Side-chain substitutions in a minibinder against the antirepressor AbbA

The target is the antirepressor AbbA from Pseudogracilibacillus, possibly a single domain of it.

Target sequence: MKYLVEQVERKKNEQVIHTIKLEIDYELLTLYDAMEMNNDEEIKDAKLKLSKLVKKLYLLNKLSTNA

Starting binder: NKKKKIKMLLSAIKILRSAIKQLRKEAEIAKKRGDYILYNIISKSIDTLEDIKIATAYMLIKAMDEEDEDEDDDDEEEEDELFYFFFHN

Predicted complex (target, then binder):
Amino acid sequence: MKYLVEQVERKKNEQVIHTIKLEIDYELLTLYDAMEMNNDEEIKDAKLKLSKLVKKLYLLNKLSTNA
Amino acid sequence: NKKKKIKMLLSAIKILRSAIKQLRKEAEIAKKRGDYILYNIISKSIDTLEDIKIATAYMLIKAMDEEDEDEDDDDEEEEDELFYFFFHN
């Protein structure tokens, strides 16, 4: 049963990775719009969110590949 | 030149986003026809383009940081090291 729980957790991590990729795509559009409007606060906010999302994705990808 | 680099990186991201969207449509068509060889090839291509888009997004963030060097001290410095790890290892 322990093996089955690990497989479920792997599938959940893959779903989280997929969601993060969608969030990155969304924040890239938000960043683009903010840059078009020269809204420095929204640019900074979107950049910060993107940075954290990319870091999170890197860490989850490392776990997913199971070095 | 920093402004030009940022603009080029944004343009690359837009092209990648559009290509991925179109390839998803083609993958769906292949799947409906039962052409699973083509479906698998397109799916792998999508995964690769997603990775390139994300790498390009990180490069964009770094390019923007060079423009605003002095004022904002956040967690970006640690992320720079992670990005280098991705590309140099």
């Amino acid at each position: 049963m322990k093996y089955l729980v690990e497989q479920v957790e792997r599938k959940k991590n893959e779903q989280v990775i997929h969601t993060i990729k969608l969030e990155i795509d969304y924040e890239l559009l938000t960043l683009y719009d903010a840059m078009e409007m020269n809204n420095d606060e929204e640019i900074k906010d979107a950049k910060l969110k993107l940075s954290k999302l990319v870091k999170k994705l890197y860490l989850l990808n490392k776990l997913s590949t199971n070095a | 030149n920093k402004k030009k680099k940022i603009k080029m990186l944004l343009s690359a991201i837009k092209i990648l986003r559009s290509a991925i969207k179109q390839l998803r449509k083609e993958a769906e068509i292949a799947k409906k026809r039962g052409d699973y060889i083509l479906y698998n090839i397109i799916s792998k291509s999508i995964d690769t383009l997603e990775d390139i888009k994300i790498a390009t997004a990180y490069m964009l963030i770094k390019a923007m940081d060079e423009e605003d060097e002095d004022e904002d001290d956040d967690d970006e410095e640690e992320e720079d090291e992670l990005f280098y790890f991705f590309f140099h290892n």

All structures and binding changes described here come from computational prediction, not from laboratory measurement.

The first variant combines p.Leu60Val and p.Glu66Lys in the binder's second helix with p.Leu82Ile in its third. Leu60 rests against target Leu31, Leu82 against target Lys55, and Glu66 has no lasting contact. The variant is predicted to behave as an improved binder and becomes the working design. The binder shifts: Val60 only grazes Leu31, Lys66 stays free, and Ile82 meets target Tyr58. Binder Glu81 gains a hydrogen bond to that tyrosine and a salt bridge to target Lys62, while binder Phe85 reaches target Asn61. A better seated third helix may explain the gain, though no single substitution can be credited.

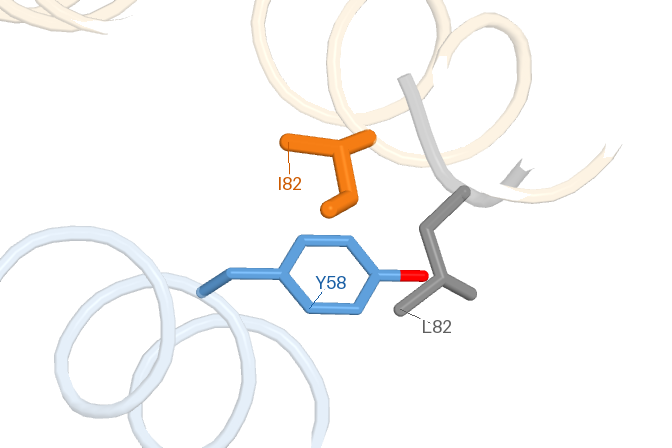
Substitution p.Leu82Ile near target Tyr58, with the old binder laid onto the new pose, the old side chain gray, the new one orange and target residues blue. Dashes in these pictures mark polar contacts in a single prediction; the description keeps to bonds found in a majority of the models.

Binder Asp65, in the second helix, forms a salt bridge with target Lys47. When p.Asp65Glu is applied, binding should weaken, so it is not kept. Glu65 holds no stable contact, and binder Glu81 and Ile82 lose interactions with the target's Tyr58 and Lys62 region. The charge is unchanged, so the extra methylene probably misplaces the carboxylate.

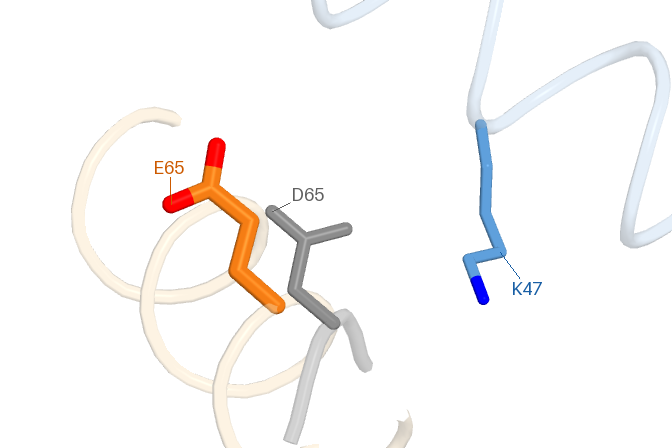
Substitution p.Asp65Glu beside target Lys47.

Next come p.Lys7Ile, p.Met64Ala and p.Asp65Thr. Lys7, in the first helix, touches target Met35 and pairs with target Glu36; Met64 lies against target Leu31 and Lys47; Asp65 pairs with Lys47. This form is predicted to grip the target far less tightly and is dropped. No reliable bound arrangement emerges. Removing salt bridges and a large nonpolar side chain together plausibly costs too much.

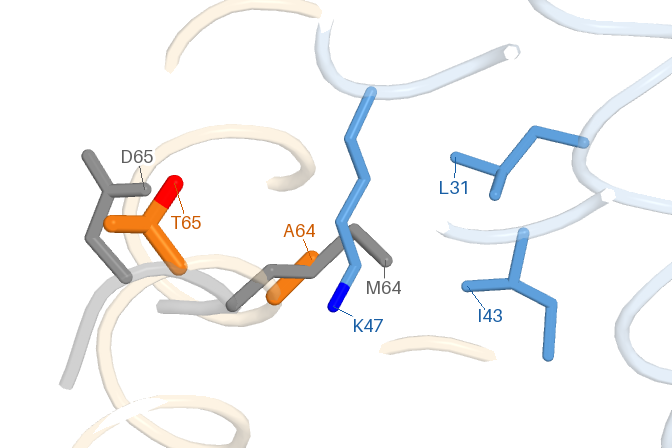
Substitutions p.Met64Ala and p.Asp65Thr with target Leu31, Ile43 and Lys47.

In the third helix, p.Phe85Tyr alters a ring that contacts target Tyr58, Asn61 and Lys62. The prediction is that this variant binds better, and it becomes the working design. Tyr85 keeps Tyr58 and Asn61, and binder Ile54 gains target Val54, although binder Arg17 loses its salt bridge to target Asp25. A hydroxyl may suit the ring's partly polar surroundings, but no new hydrogen bond appears to confirm this.

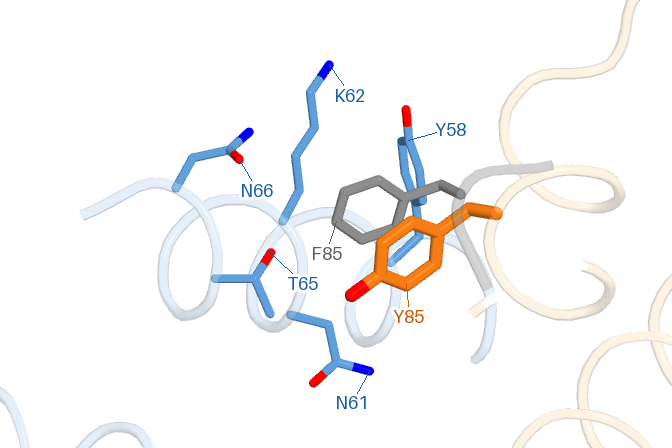
Substitution p.Phe85Tyr with target Tyr58, Asn61, Lys62, Thr65 and Asn66.

Binder Ile61 sits in the second helix against target Leu50 and Ser51. With p.Ile61Tyr, predicted affinity falls sharply, and the working design stands. The complex can no longer be modelled with confidence. A long, rigid aromatic side chain probably cannot fit where the two helices meet.

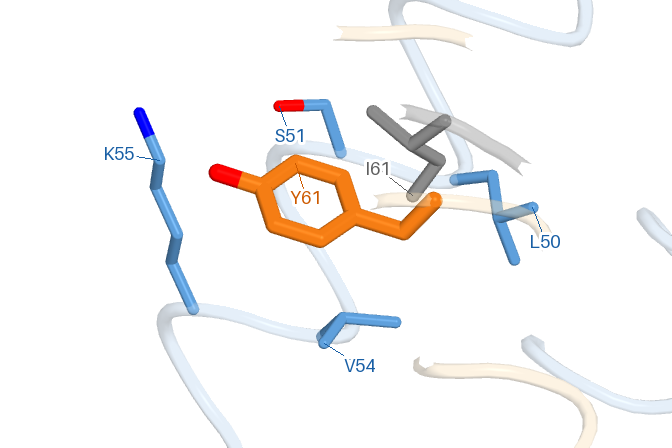
Substitution p.Ile61Tyr with target Leu50, Ser51, Val54 and Lys55.

The following variant carries p.Arg17Trp, p.Ile61Asp and p.Glu81Phe, one in each helix. Arg17 brushes target Asp25 and Leu29, Ile61 contacts Leu50 and Ser51, and Glu81 hydrogen-bonds to target Tyr58. It is expected to behave as a compromised binder and is set aside. In a shifted pose, Trp17 meets Leu29, Asp61 hydrogen-bonds to Ser51 but leaves Leu50, and Phe81 touches Tyr58 without a hydrogen bond. The salt bridges from binder Glu50 to target Lys21 and from Asp65 to Lys47 disappear. The new contacts seem not to repay these losses.

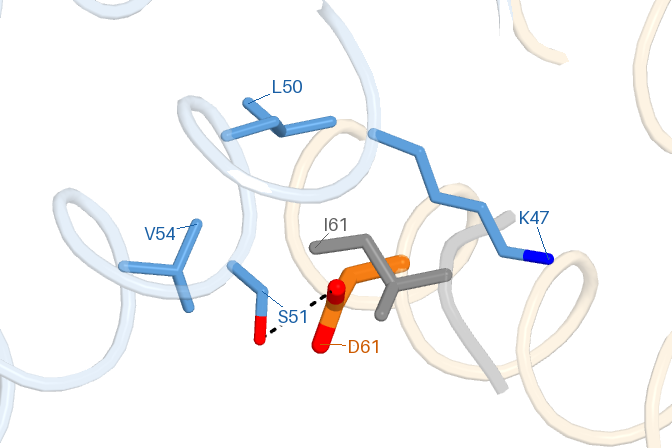
Substitution p.Ile61Asp with target Lys47, Leu50, Ser51 and Val54.

Binder Lys53, in the second helix, is salt-bridged to target Asp25. When p.Lys53Arg is applied, binding should weaken greatly, and lysine is retained. Arg53 still pairs with Asp25 and also lies against it, while binder Ile54 gains target Lys21. These contacts do not explain the loss, but keeping a charge evidently need not preserve predicted binding.

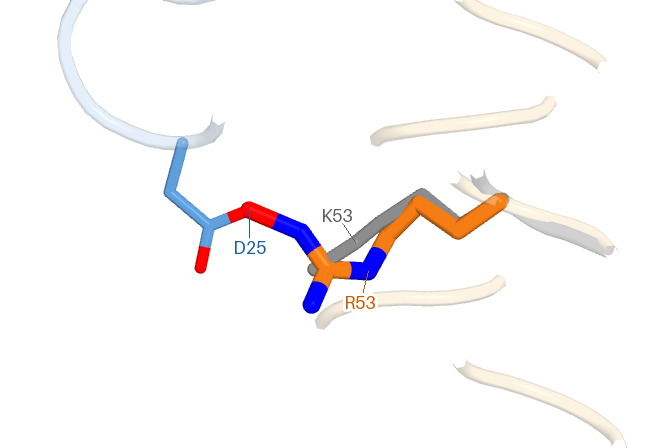
Substitution p.Lys53Arg beside target Asp25.

Substitutions p.Ile61Ala, p.Tyr85Lys and p.Phe86Gly come together. Ile61 covers target Leu50 and Ser51; in the third helix, Tyr85 touches target Tyr58 and Asn61, and Phe86 touches target Leu57 and Tyr58. The modelled grip of this form is much looser, and it is discarded. It has no dependable placement on the target. Much nonpolar surface is removed at once, and glycine may also destabilize the helix.

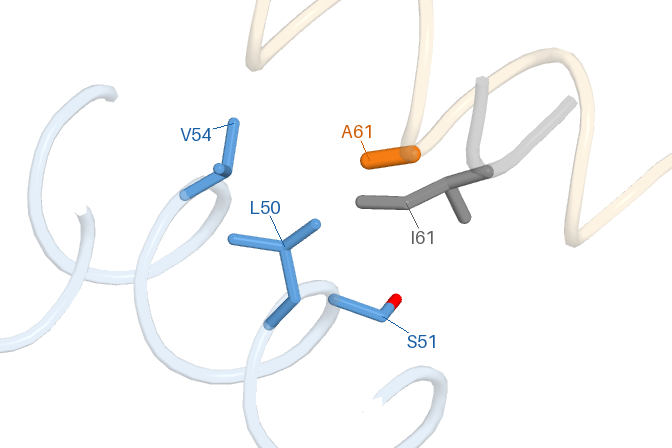
Substitution p.Ile61Ala with target Leu50, Ser51 and Val54.

Alone, p.Phe86Trp enlarges the ring lying against target Leu57 and Tyr58. This variant is predicted to bind worse and is not adopted. Trp86 finds no persistent partner. Arg17 regains Asp25 and Ile61 reaches target Val54, but binder Glu50, Ile54 and Glu81 all lose interactions. The indole may be too large for the place phenylalanine occupies.

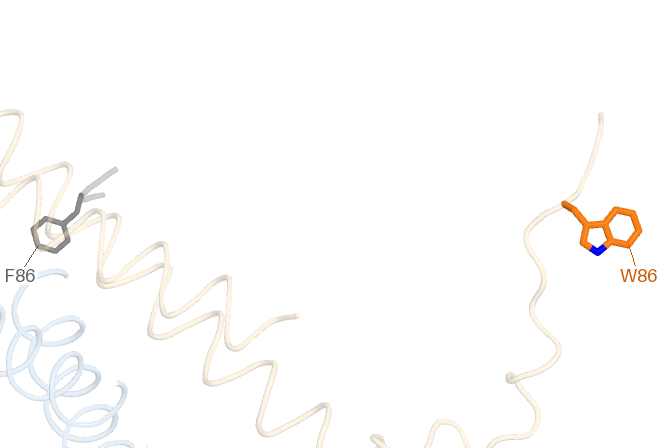
Substitution p.Phe86Trp, with the old binder laid onto the new pose and no target residue near enough to be drawn.

In another variant, p.Ile54Tyr, p.Ile61Trp and p.Ile82Trp turn isoleucines into aromatics. Ile54, in the second helix, contacts target Val54 and Leu57, Ile61 contacts Leu50 and Ser51, and Ile82 contacts target Lys55 and Tyr58. Computed affinity drops steeply, and none is carried forward. No credible complex is obtained. Crowding is a likely cause, as with tyrosine at position 61, though the contributions cannot be separated.

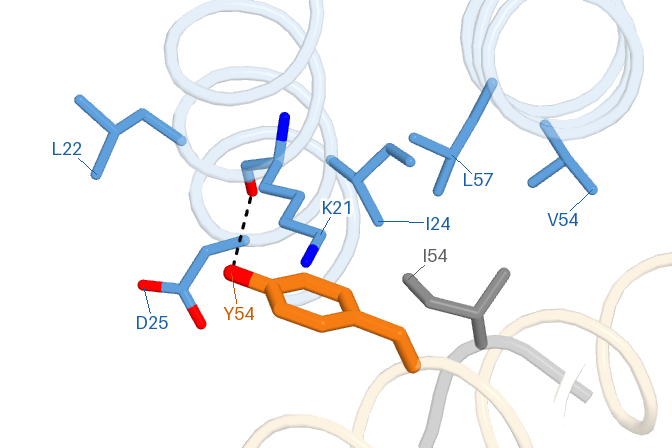
Substitution p.Ile54Tyr with target Lys21, Leu22, Ile24, Asp25, Val54 and Leu57.

Binder Lys14, in the first helix, leans on target Tyr32. Its substitution p.Lys14Trp is joined by p.Ile54Met and p.Ile82Arg, at the isoleucines facing target Val54 and Leu57, and Lys55 and Tyr58, respectively. The variant is predicted to behave as a severely compromised binder and is rejected. Trp14 trades Tyr32 for target Leu28 and Leu29, and Met54 touches target Ile24 and Leu57. The first helix gains contacts, but Arg82 and Tyr85 disengage and Glu81 loses its hydrogen bond. Release of the third helix, perhaps through repulsion between Arg82 and Lys55, may outweigh those gains.

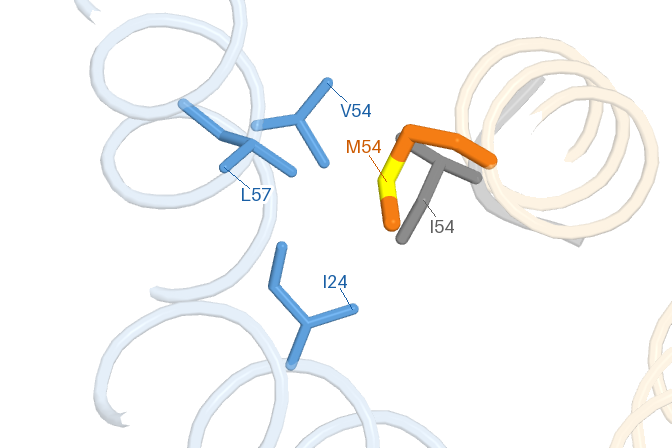
Substitution p.Ile54Met with target Ile24, Val54 and Leu57.

The next set is p.Lys14His, p.Val60Glu and p.Tyr85Met. Lys14 touches target Tyr32, Val60 skims target Leu31, and Tyr85 meets target Tyr58 and Asn61. When these are applied, binding should weaken markedly, so the working design is unchanged. The binder's position becomes uncertain. A carboxylate beside nonpolar Leu31 and the loss of the ring at position 85 are both plausible causes.

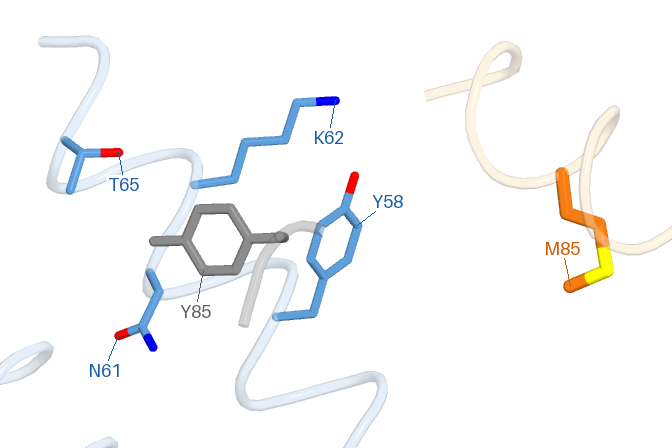
Substitution p.Tyr85Met, with the variant laid onto the earlier design's pose, near target Tyr58, Asn61, Lys62 and Thr65.

Substitutions p.Lys3Glu, p.Tyr36Met and p.Glu50Gln affect the first two helices. Lys3 lightly touches target Met35 and Asn38, Tyr36 has no regular partner, and Glu50 pairs with target Lys21. This form is expected to hold the target far less tightly and is abandoned. None of the new residues maintains a contact. The lost salt bridge may contribute, but the contacts hardly account for so large a fall.

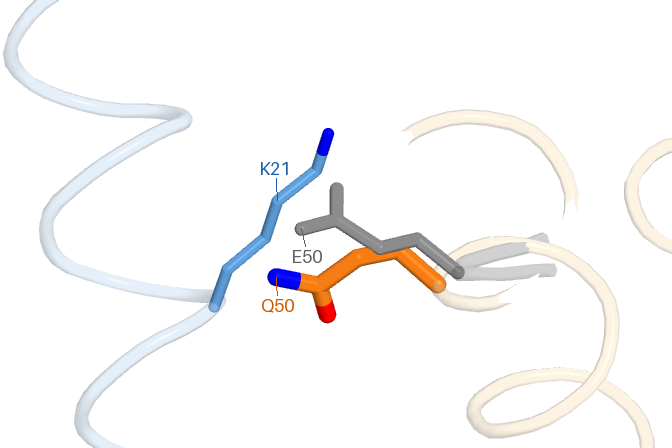
Substitution p.Glu50Gln near target Lys21.

With p.Lys14Met, the lysine resting on target Tyr32 is changed alone. The variant is predicted to bind better and becomes the working design. Met14 keeps Tyr32 and adds target Leu28 and Leu29. Arg17 recovers its salt bridge to Asp25, while Glu50 loses its own to Lys21, which is thus dispensable here. Methionine has lysine's flexibility without its charge, and probably covers this nonpolar patch more readily than the rings tried earlier in combination.

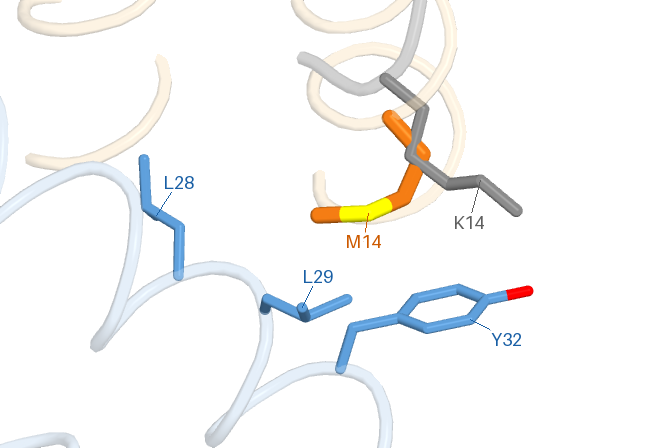
Substitution p.Lys14Met with target Leu28, Leu29 and Tyr32.

Substitution p.Ile61Val removes one carbon from the side chain facing target Leu50 and Ser51. Predicted affinity goes down, and isoleucine stays. Val61 retains both partners, but binder Ile54 loses target Val54. Since tyrosine also fares badly here, the site appears to select closely for size and shape.

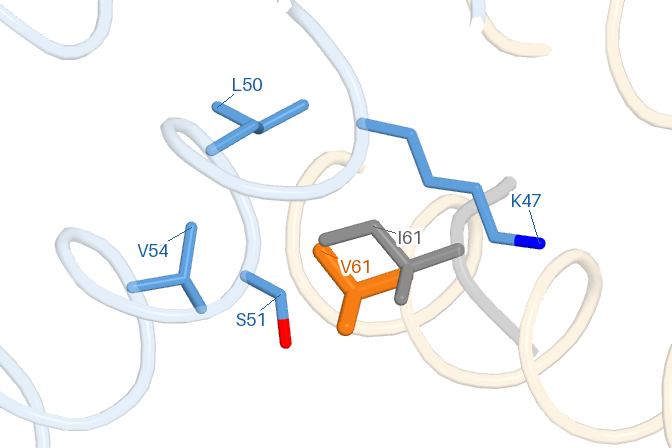
Substitution p.Ile61Val with target Lys47, Leu50, Ser51 and Val54.

A further variant combines p.Leu10Met, p.Lys53Arg and p.Ile82Phe. Leu10, in the first helix, lies against target Leu31, Tyr32 and Met35; Lys53 pairs with Asp25 and touches Leu28; Ile82 contacts target Tyr58. It is modelled as a poorer binder and is not retained. Met10 keeps leucine's partners, Arg53 keeps Asp25 but leaves Leu28, and Phe82 detaches. Binder Lys7, Ile54 and Phe86 also lose contacts. Arginine is suspect, given its earlier result alone, though Phe82 may share responsibility.

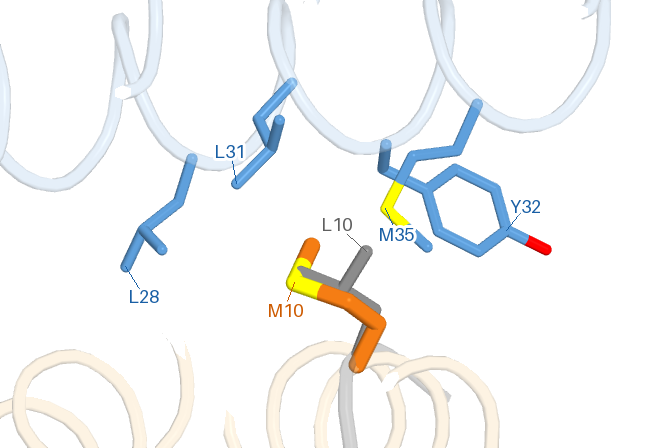
Substitution p.Leu10Met with target Leu28, Leu31, Tyr32 and Met35.

Substitution p.Leu10Met returns with p.Tyr58Met and p.Asp75Glu. Leu10 again touches target Leu31, Tyr32 and Met35; the binder's own Tyr58, in the second helix, contacts target Val54; and Asp75, in the third, has no stable partner. When these are applied, binding should strengthen, and the variant becomes the working design. Met10 preserves the same contacts, Met58 only grazes Val54, and Glu75 remains free. Lys7 loses target Met35, and Met14 loses target Leu29. The contacts do not explain the gain, and no substitution is isolated.

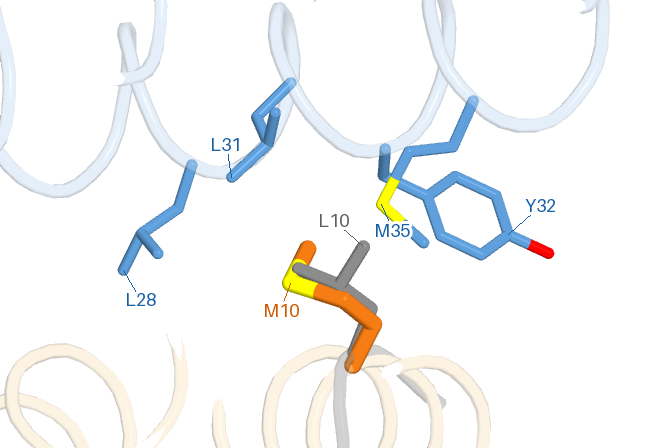
Substitution p.Leu10Met, here accompanying p.Tyr58Met and p.Asp75Glu, with target Leu28, Leu31, Tyr32 and Met35.

Substitutions p.Ile15Lys, p.Lys53Gln and p.Ile61Val are then made together. Ile15, in the first helix, does not engage the target, Lys53 meets Asp25 and Leu28, and Ile61 meets Leu50 and Ser51. This form is predicted to grip less tightly and is left behind. Lys15 stays free, Gln53 keeps only Leu28, and Val61 moves to target Lys47. Met14, Arg17 and Glu50 gain contacts, but binder Ile6 leaves target Met35 and binder Ala57 leaves Leu28. The missing charge at position 53 and the smaller side chain at 61 are likely contributors.

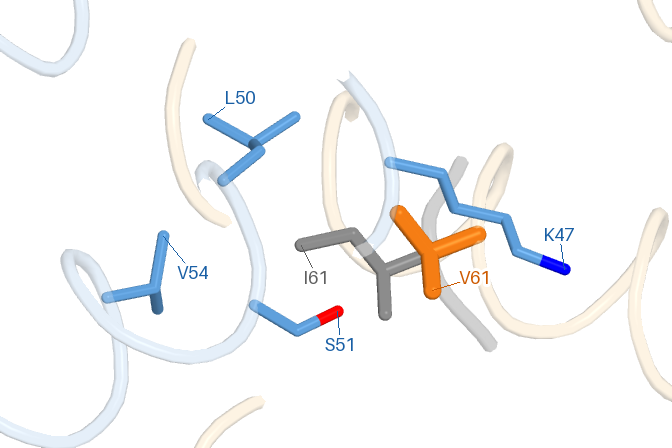
Substitution p.Ile61Val with target Lys47, Leu50, Ser51 and Val54.

The best design overall carries p.Leu10Met, p.Lys14Met, p.Tyr58Met, p.Leu60Val, p.Glu66Lys, p.Asp75Glu, p.Leu82Ile and p.Phe85Tyr. It is predicted to bind far better than the starting binder, with a confidently modelled interface.

Final binder: NKKKKIKMLMSAIMILRSAIKQLRKEAEIAKKRGDYILYNIISKSIDTLEDIKIATAMMVIKAMDKEDEDEDDDEEEEEDEIFYYFFHN

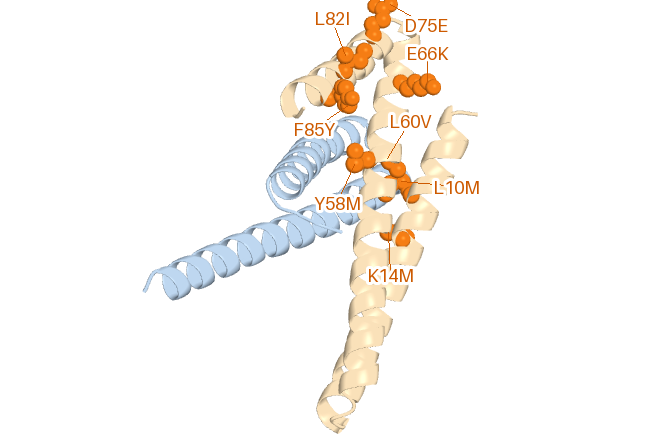
The whole final complex, with the target pale blue, the binder pale orange and side chains that differ from the start shown as orange spheres.

The predictions favor a binder whose first two helices cover the target's nonpolar helical surface with aliphatic side chains. Binder Ile6, Met10, Ile13 and Met14 cover target Leu28, Leu31, Tyr32 and Met35, with methionine preferred to lysine at position 14. Binder Ala57 meets Leu28, Met64 meets Leu31 and Lys47, and Ile61 fits against Leu50 and Ser51, where neither valine nor tyrosine serves as well. Charged residues complete the interface: binder Arg17 and Lys53 pair with target Asp25, and binder Asp65 with target Lys47. Shape matters alongside charge, with lysine favored over arginine at 53 and aspartate over glutamate at 65.

In the third helix, the predictions prefer tyrosine to phenylalanine at 85 and phenylalanine to tryptophan at 86, although that helix is not among the final model's steady contacts. They argue against aromatic bulk at position 61 and, less certainly because these changes come only in combination, against large rings at 54 and 82, acidic residues at 60 and 61, and trimming Met64.